# Fitting a minibinder to a glutaredoxin-like domain

A helix-borne tyrosine marks this site on a bacterial glutaredoxin-like domain protein, with proline-containing loops to one side and a patch of leucines to the other.

Target sequence: MYIDDQLKEELQKVLSVLTKDVKIVFFTQELECQYCRETKGILTELADINDRLHLEVKNFVNDKADAEKYGVDKIPATVLLDENGKDYGIRYYGIPSGYEFASLLEDIKMLGTGVTGLPQEIEEEVKKIDKPVHMQVFVTPTCPYCPQAVITAHKFAYLNDNIKSDMVEATEFPHLSQKYNVRGVPRTVINESAFLEGAAPEQTVLEKVKEALNTIIV

Starting binder, 70 residues: DDDDLEGNGFLYIMFDTFVRPMARAGLSREEVEEEVREFARVMFGLFDEDFTDRFFDRFFDEFDRFFDDR

In silico complex, binder last:
Amino acid sequence: MYIDDQLKEELQKVLSVLTKDVKIVFFTQELECQYCRETKGILTELADINDRLHLEVKNFVNDKADAEKYGVDKIPATVLLDENGKDYGIRYYGIPSGYEFASLLEDIKMLGTGVTGLPQEIEEEVKKIDKPVHMQVFVTPTCPYCPQAVITAHKFAYLNDNIKSDMVEATEFPHLSQKYNVRGVPRTVINESAFLEGAAPEQTVLEKVKEALNTIIV
Amino acid sequence: DDDDLEGNGFLYIMFDTFVRPMARAGLSREEVEEEVREFARVMFGLFDEDFTDRFFDRFFDEFDRFFDDR
């Protein structure tokens, strides 16, 4: 058991704002996955707390067609969907522990209410993006500024079907952390071509996205 | 026995993903404690104060065991 009765009671209060169902698809494997068991346990128990949360657990190997459908190529992987099963491209790769548990709760609230909290001007600009964007926000659980970066990237994905945004727990995916030269967190990688170090205001993140779309990668 | 571990899983995940990395990075017991208390201040914004106190009492029991090399 990961969520005792006392924590469950507090999470019931936090999630009481949901007016729409939220669907979670979790990809896991029984062997050779550092935090798959723990993440599955947390998500299973979280879904039991509120009738609007629904969890579907998939095996990364046996459910390959579903993994391909959602573009899941590493585990543990958490896919967040709205009440209709719409995939906005909101992903967690690795365990959402420490400060990132707050990120997970904020994303669930966004999907369950339809509210991003972004300034309207920024929402309008994000909606105009008409080219593919892939945002990877590298984090660790101990990073107090990482949730801001993750949540901003996930809000952009929520607003525009061209945008996919991943939280990546840097220590669980050392090859990716090395590939993108992650030496501090948060570090946001956009379309392999632009990088943002640290947490930044939403406008700054938007400007970096636009920069990435104008950069040619060889 | 799983009943003896009921409700402890979230605490042990935080230990493995929060305390252990900071200790490996060379932070002293006091420095790690301060970071955990800063994290608890964030949690107070989400949760009841009495719950938060009990959660971190158990957390600091494991914390003491870790630093005492038990």

All structures and binding effects here come from computation, not measurement.

That tyrosine is the target's Tyr99, contacted by binder Phe18, Phe39 and Val42. Binder Gly9 and Phe10 form backbone hydrogen bonds with the target's Met1 and Tyr2, while binder Phe47 and Phe51 rest against its Leu7. Each variant is made from, and compared with, the parent: the best design so far.

## 1. F18H and F39W

Introduced together, F18H and F39W lower the predicted affinity. In the parent, both phenylalanines lie against the target's Gly98 and Tyr99, and Phe18 also reaches Pro141 and Thr142. Histidine is more polar and tryptophan bulkier, so either might disturb this packing, but the variant has no reliable pose to inspect.

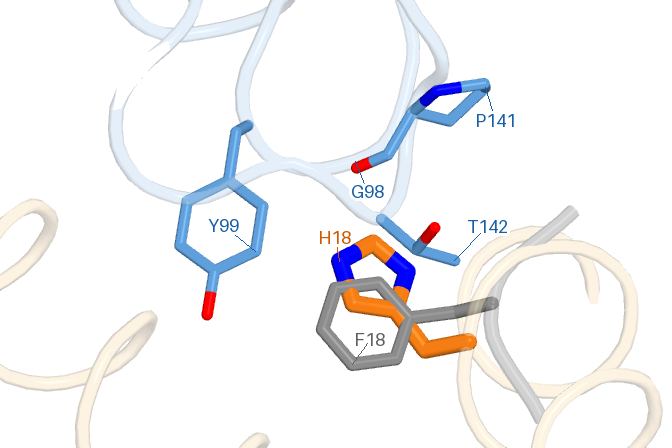
F18H beside target Gly98, Tyr99, Pro141 and Thr142, with the old side chain gray, the new one orange and target residues blue. These views use one predicted model apiece and draw its polar contacts as dashes; the text goes by what most predictions agree on, which may be fewer bonds.

## 2. I13Y, F18L and E38F

With I13Y, F18L and E38F, the binder is expected to bind less strongly. Its Ile13 normally nestles among the target's Tyr2, Glu38, Ile42 and Ile95, where tyrosine may be too large. Position 18 also loses its ring, and the binder's own Glu38 only grazes target Tyr99. The variant cannot be placed confidently, so the cause stays open.

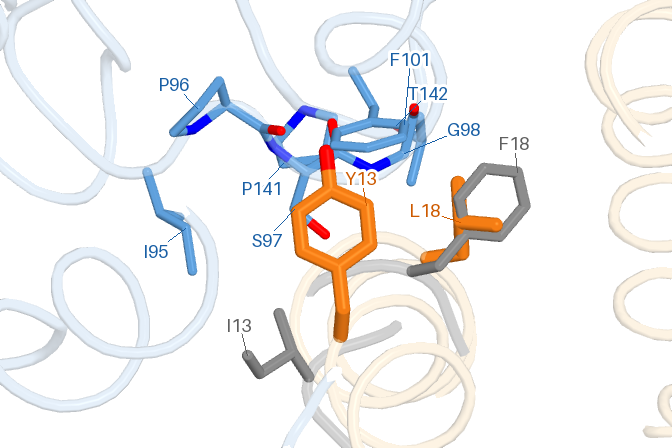
I13Y and F18L laid onto the parent's pose, near target Ile95, Phe101, Pro141 and Thr142.

## 3. L5F, I13T and M14A

Against the parent, the L5F, I13T and M14A variant loses on predicted affinity. Binder Leu5 has no lasting contact and Met14 only brushes target Ser97, so suspicion falls on the small, polar threonine replacing the well-packed Ile13. Without a trustworthy pose, that remains an inference.

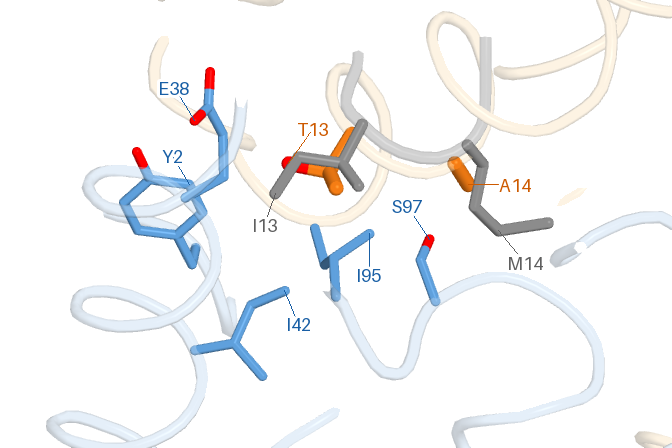
I13T and M14A with target Tyr2, Glu38, Ile42, Ile95 and Ser97.

## 4. F47M

F47M leaves the computed affinity about the same. Binder Phe47 lies against the target's Leu7, Glu10 and Leu11, whereas methionine only skims Glu10. The contacts do not explain why this costs so little. The parent keeps Phe47.

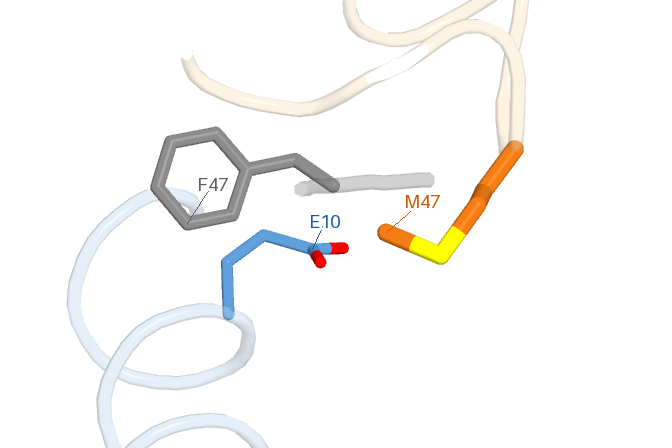
F47M beside target Glu10, with the parent laid onto the new pose.

## 5. M14L

Given M14L, the binder is predicted to bind more strongly. Methionine brushes target Ser97, and leucine brushes both Ser97 and Gly98. Such light contact hardly explains the gain; perhaps the less flexible leucine helps settle the binder's first helix. This variant becomes the parent.

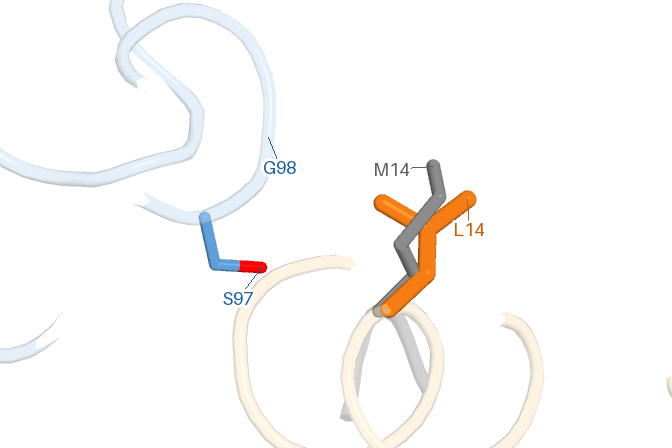
M14L beside target Ser97 and Gly98.

## 6. G9Y, F18T and F39Y

The G9Y, F18T and F39Y variant falls far behind on predicted affinity and has no dependable pose. It adds a large side chain where the binder's backbone meets target Met1, removes the ring against target Pro141 and Thr142, and adds a hydroxyl beside target Tyr99. Any of these could be responsible.

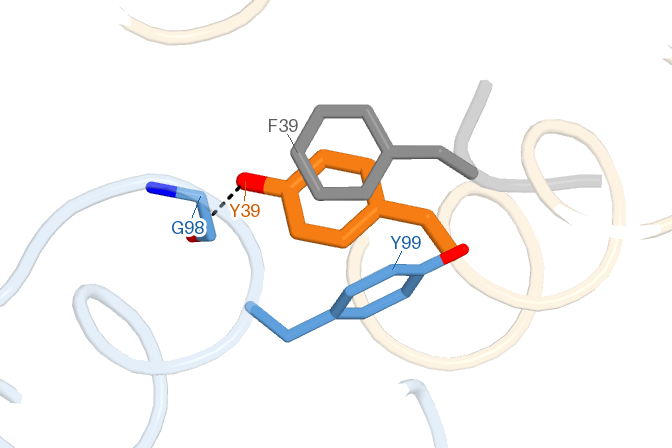
F39Y beside target Gly98 and Tyr99.

## 7. F10I and F51E

Together, F10I and F51E sharply reduce the modelled affinity, leaving the pose uncertain. Both original rings cover target Leu7, with Phe10 also touching Phe101 and Phe51 touching Gln6 and Glu10. Isoleucine probably covers less of this surface, and the new glutamate could be repelled by target Glu10.

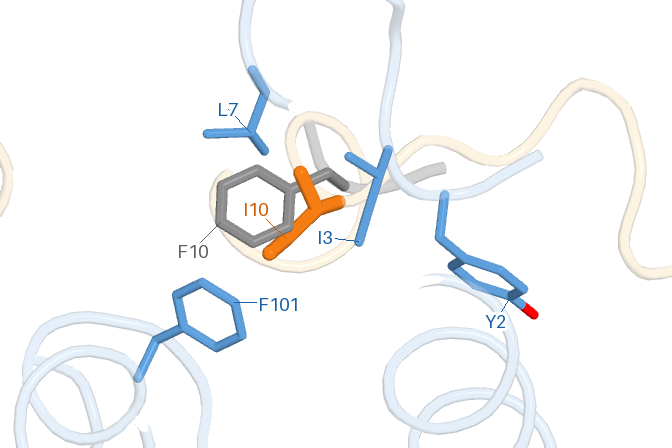
F10I among target Tyr2, Ile3, Leu7 and Phe101.

## 8. E6Q, I13H and F18A

With E6Q, I13H and F18A, the binder is expected to bind much less strongly. Binder Glu6 scarcely meets target Met1, so the likelier causes are a polar ring facing the target's Ile42 and Ile95, and the gap alanine would leave at position 18. No convincing pose is available to check either idea.

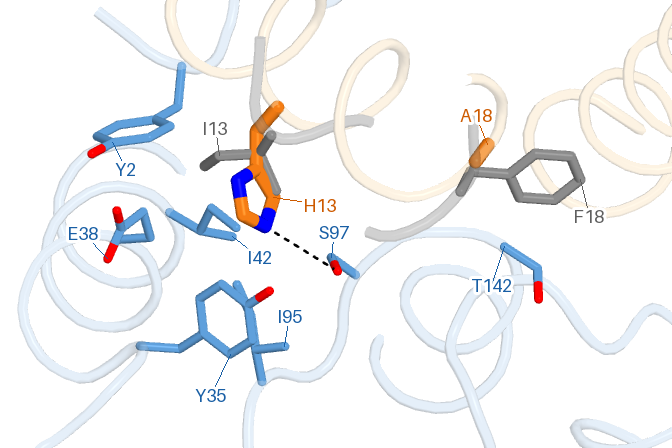
I13H and F18A with target Tyr2, Ile42, Ile95 and Thr142.

## 9. F10H and E38D

The F10H and E38D variant loses heavily on predicted affinity, and its placement is unresolved. Binder position 38 is peripheral, so position 10 is the stronger suspect. Histidine keeps a ring against target Leu7 and Phe101, but a smaller, polar one. Read alongside variant 7, this suggests that both size and hydrophobicity matter.

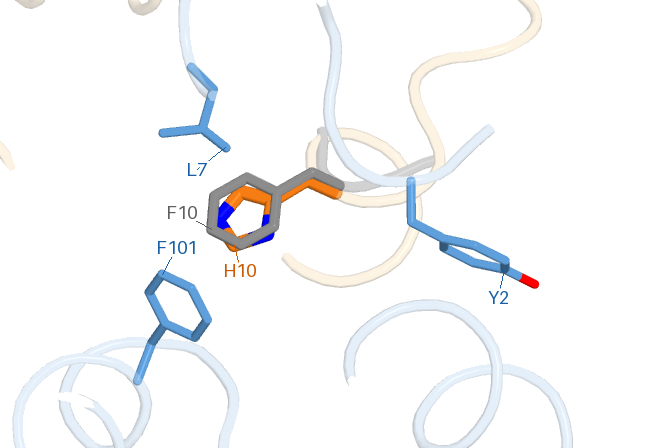
F10H beside target Tyr2, Leu7 and Phe101.

## 10. D1H, F39L and V42Y

Introduced together, D1H, F39L and V42Y improve the predicted affinity. Neither residue at binder position 1 holds a steady contact. Leu39 gives up target Gly98 but keeps the packing and backbone hydrogen bond with Tyr99. Tyr42 retains valine's contact with Tyr99 and extends to target Ala102. That added coverage is a plausible benefit, though no mutation is tested alone. All three pass into the parent.

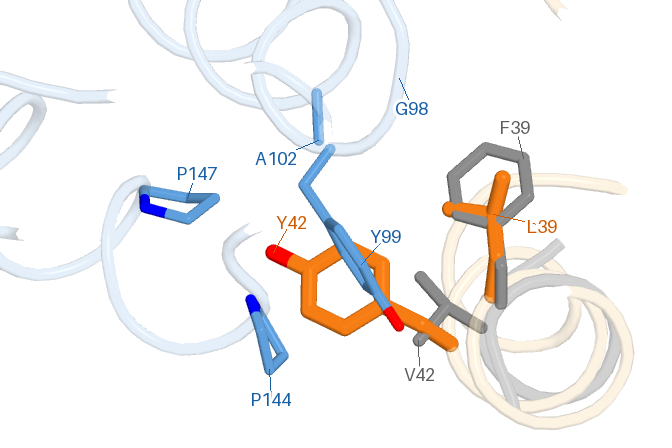
F39L and V42Y near target Gly98, Tyr99, Ala102 and Pro147.

## 11. F18L and L46T

With F18L and L46T, binding is predicted to be far weaker. Leu18 keeps target Thr142 but loses Tyr99 and Pro141, and Thr46 loses leucine's hold on target Ala102.

The pose shifts as well. Binder Leu39, Tyr42 and Met43 pick up target Gly98, Pro147 and Phe101, respectively, but Leu39 loses its backbone hydrogen bond and Phe47 leaves target Leu7 and Leu11. Shrinking two hydrophobic side chains seems to unsettle packing well beyond them.

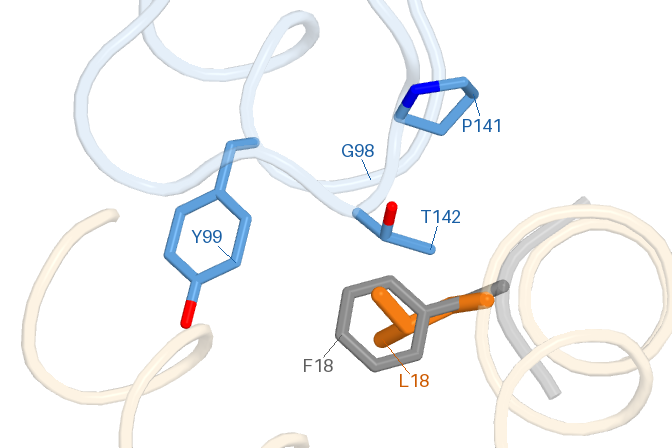
F18L beside target Gly98, Tyr99, Pro141 and Thr142.

## 12. G9L, L39Q and F51W

Against the parent, the G9L, L39Q and F51W variant is far poorer in computed affinity. Leucine may crowd the backbone pairing with target Met1, glutamine brings a polar group to target Tyr99, and tryptophan may fit badly against target Gln6, Leu7 and Glu10. With no credible pose, these possibilities cannot be separated.

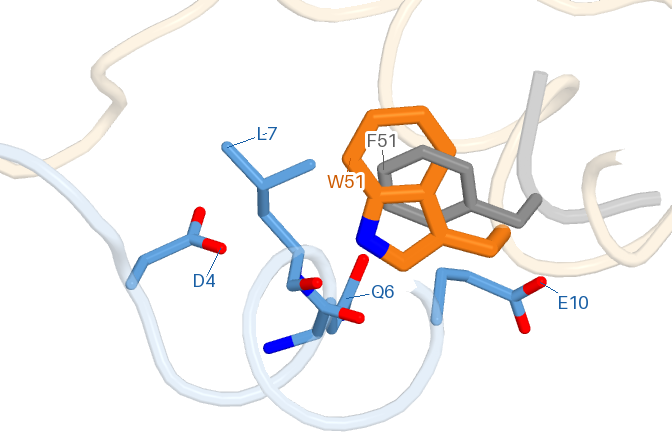
F51W laid onto the parent's pose, near target Asp4, Gln6, Leu7 and Glu10.

## 13. E38Q

E38Q essentially conserves the predicted affinity. Glutamate and glutamine at this binder position both just graze target Tyr99, so the charge appears to matter little. The parent is unchanged.

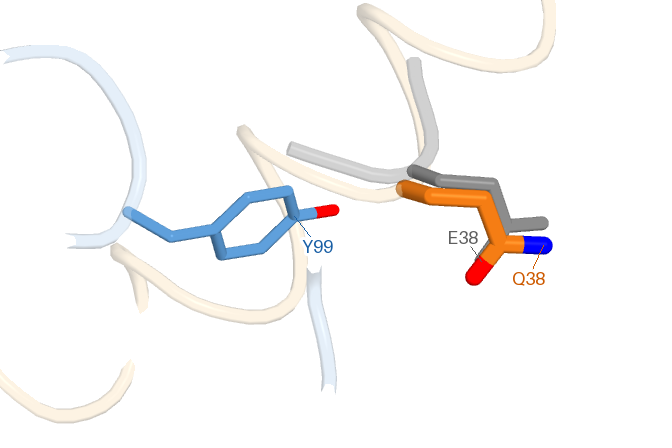
E38Q beside target Tyr99.

## 14. D2E and D48V

Carrying D2E and D48V, the binder is expected to bind much more weakly. Position 2 loses only a faint contact with target Met1. Valine at 48 removes a negative charge near target Glu10, which sounds helpful, but the backbone hydrogen bond to Glu10 disappears too. Aspartate may hold this binder loop in a useful shape. A new contact between binder Tyr42 and target Pro147 does not compensate.

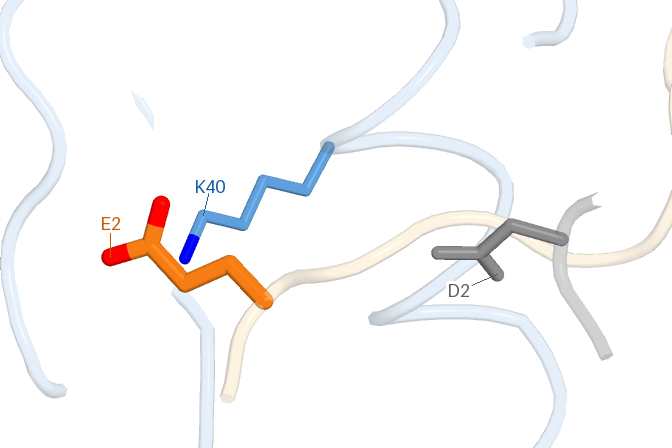
D2E near target Lys40, with the parent laid onto the new pose.

## 15. M22L and T52V

The M22L and T52V variant beats the parent on predicted affinity. Leu22 rests on target Thr142 as methionine does, and position 52 has no stable target contact before or after. The contacts therefore offer no explanation, though better packing within the binder is possible. Both mutations are carried forward.

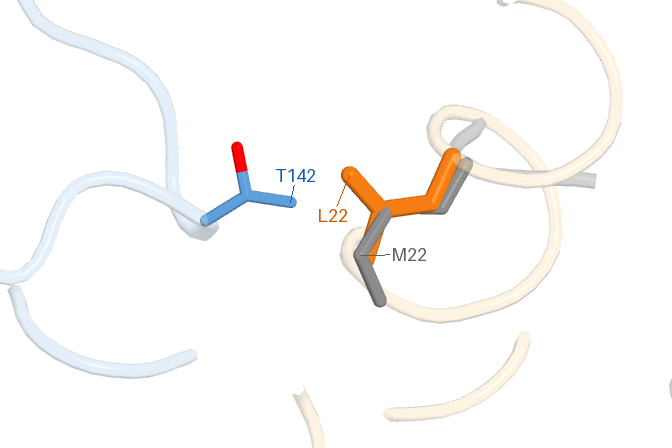
M22L beside target Thr142.

## 16. E38L

E38L leaves the modelled affinity roughly unchanged. Leucine, like glutamate, only skims target Tyr99. Elsewhere, binder Asp16 gains a hydrogen bond to target Tyr35, while binder Asp2 comes near the like-charged target Glu38. The mutation is not kept.

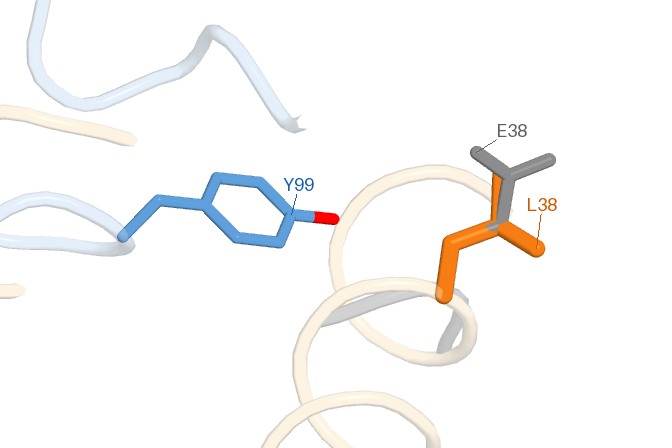
E38L beside target Tyr99.

## What the target wants

The best design is variant 15, which combines D1H, M14L, M22L, F39L, V42Y and T52V. It is predicted to bind far better than the starting binder, with a confidently modelled interface.

Final sequence: HDDDLEGNGFLYILFDTFVRPLARAGLSREEVEEEVRELARYMFGLFDEDFVDRFFDRFFDEFDRFFDDR

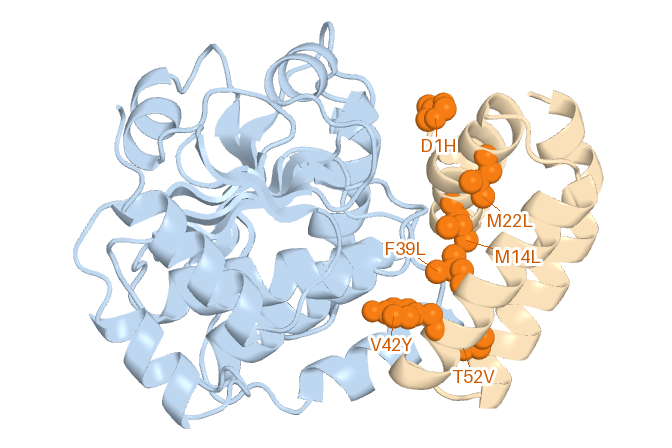
The final complex, with the target pale blue, the binder pale orange and side chains that differ from the start as orange spheres.

The predictions favor keeping the binder's first helix closely fitted: Gly9 and Phe10 pairing with the target's N-terminal backbone, Phe10 covering Leu7 and Phe101, Ile13 against Ile42 and Ile95, Thr17 hydrogen-bonding to Ser97, and Phe18 spanning Tyr99, Pro141 and Thr142. Leucine is favored at binder position 14 and, alongside Val52, at 22.

They also favor hydrophobic coverage of target Tyr99 and Ala102 by binder Leu39, Tyr42 and Leu46. On the target's first helix, binder Phe51 supplies packing and Asp48 a backbone hydrogen bond, and Arg58 forms a salt bridge with nearby target Asp4. Binder position 38 accepts glutamine or leucine, and 47 accepts methionine.

The changes to avoid are bulk at binder position 9, smaller or more polar side chains at 10, 18 and 46, and replacement of Ile13, Asp48 or Phe51. Each appears only in combination with other mutations, so these warnings are inferences from the predictions as a whole.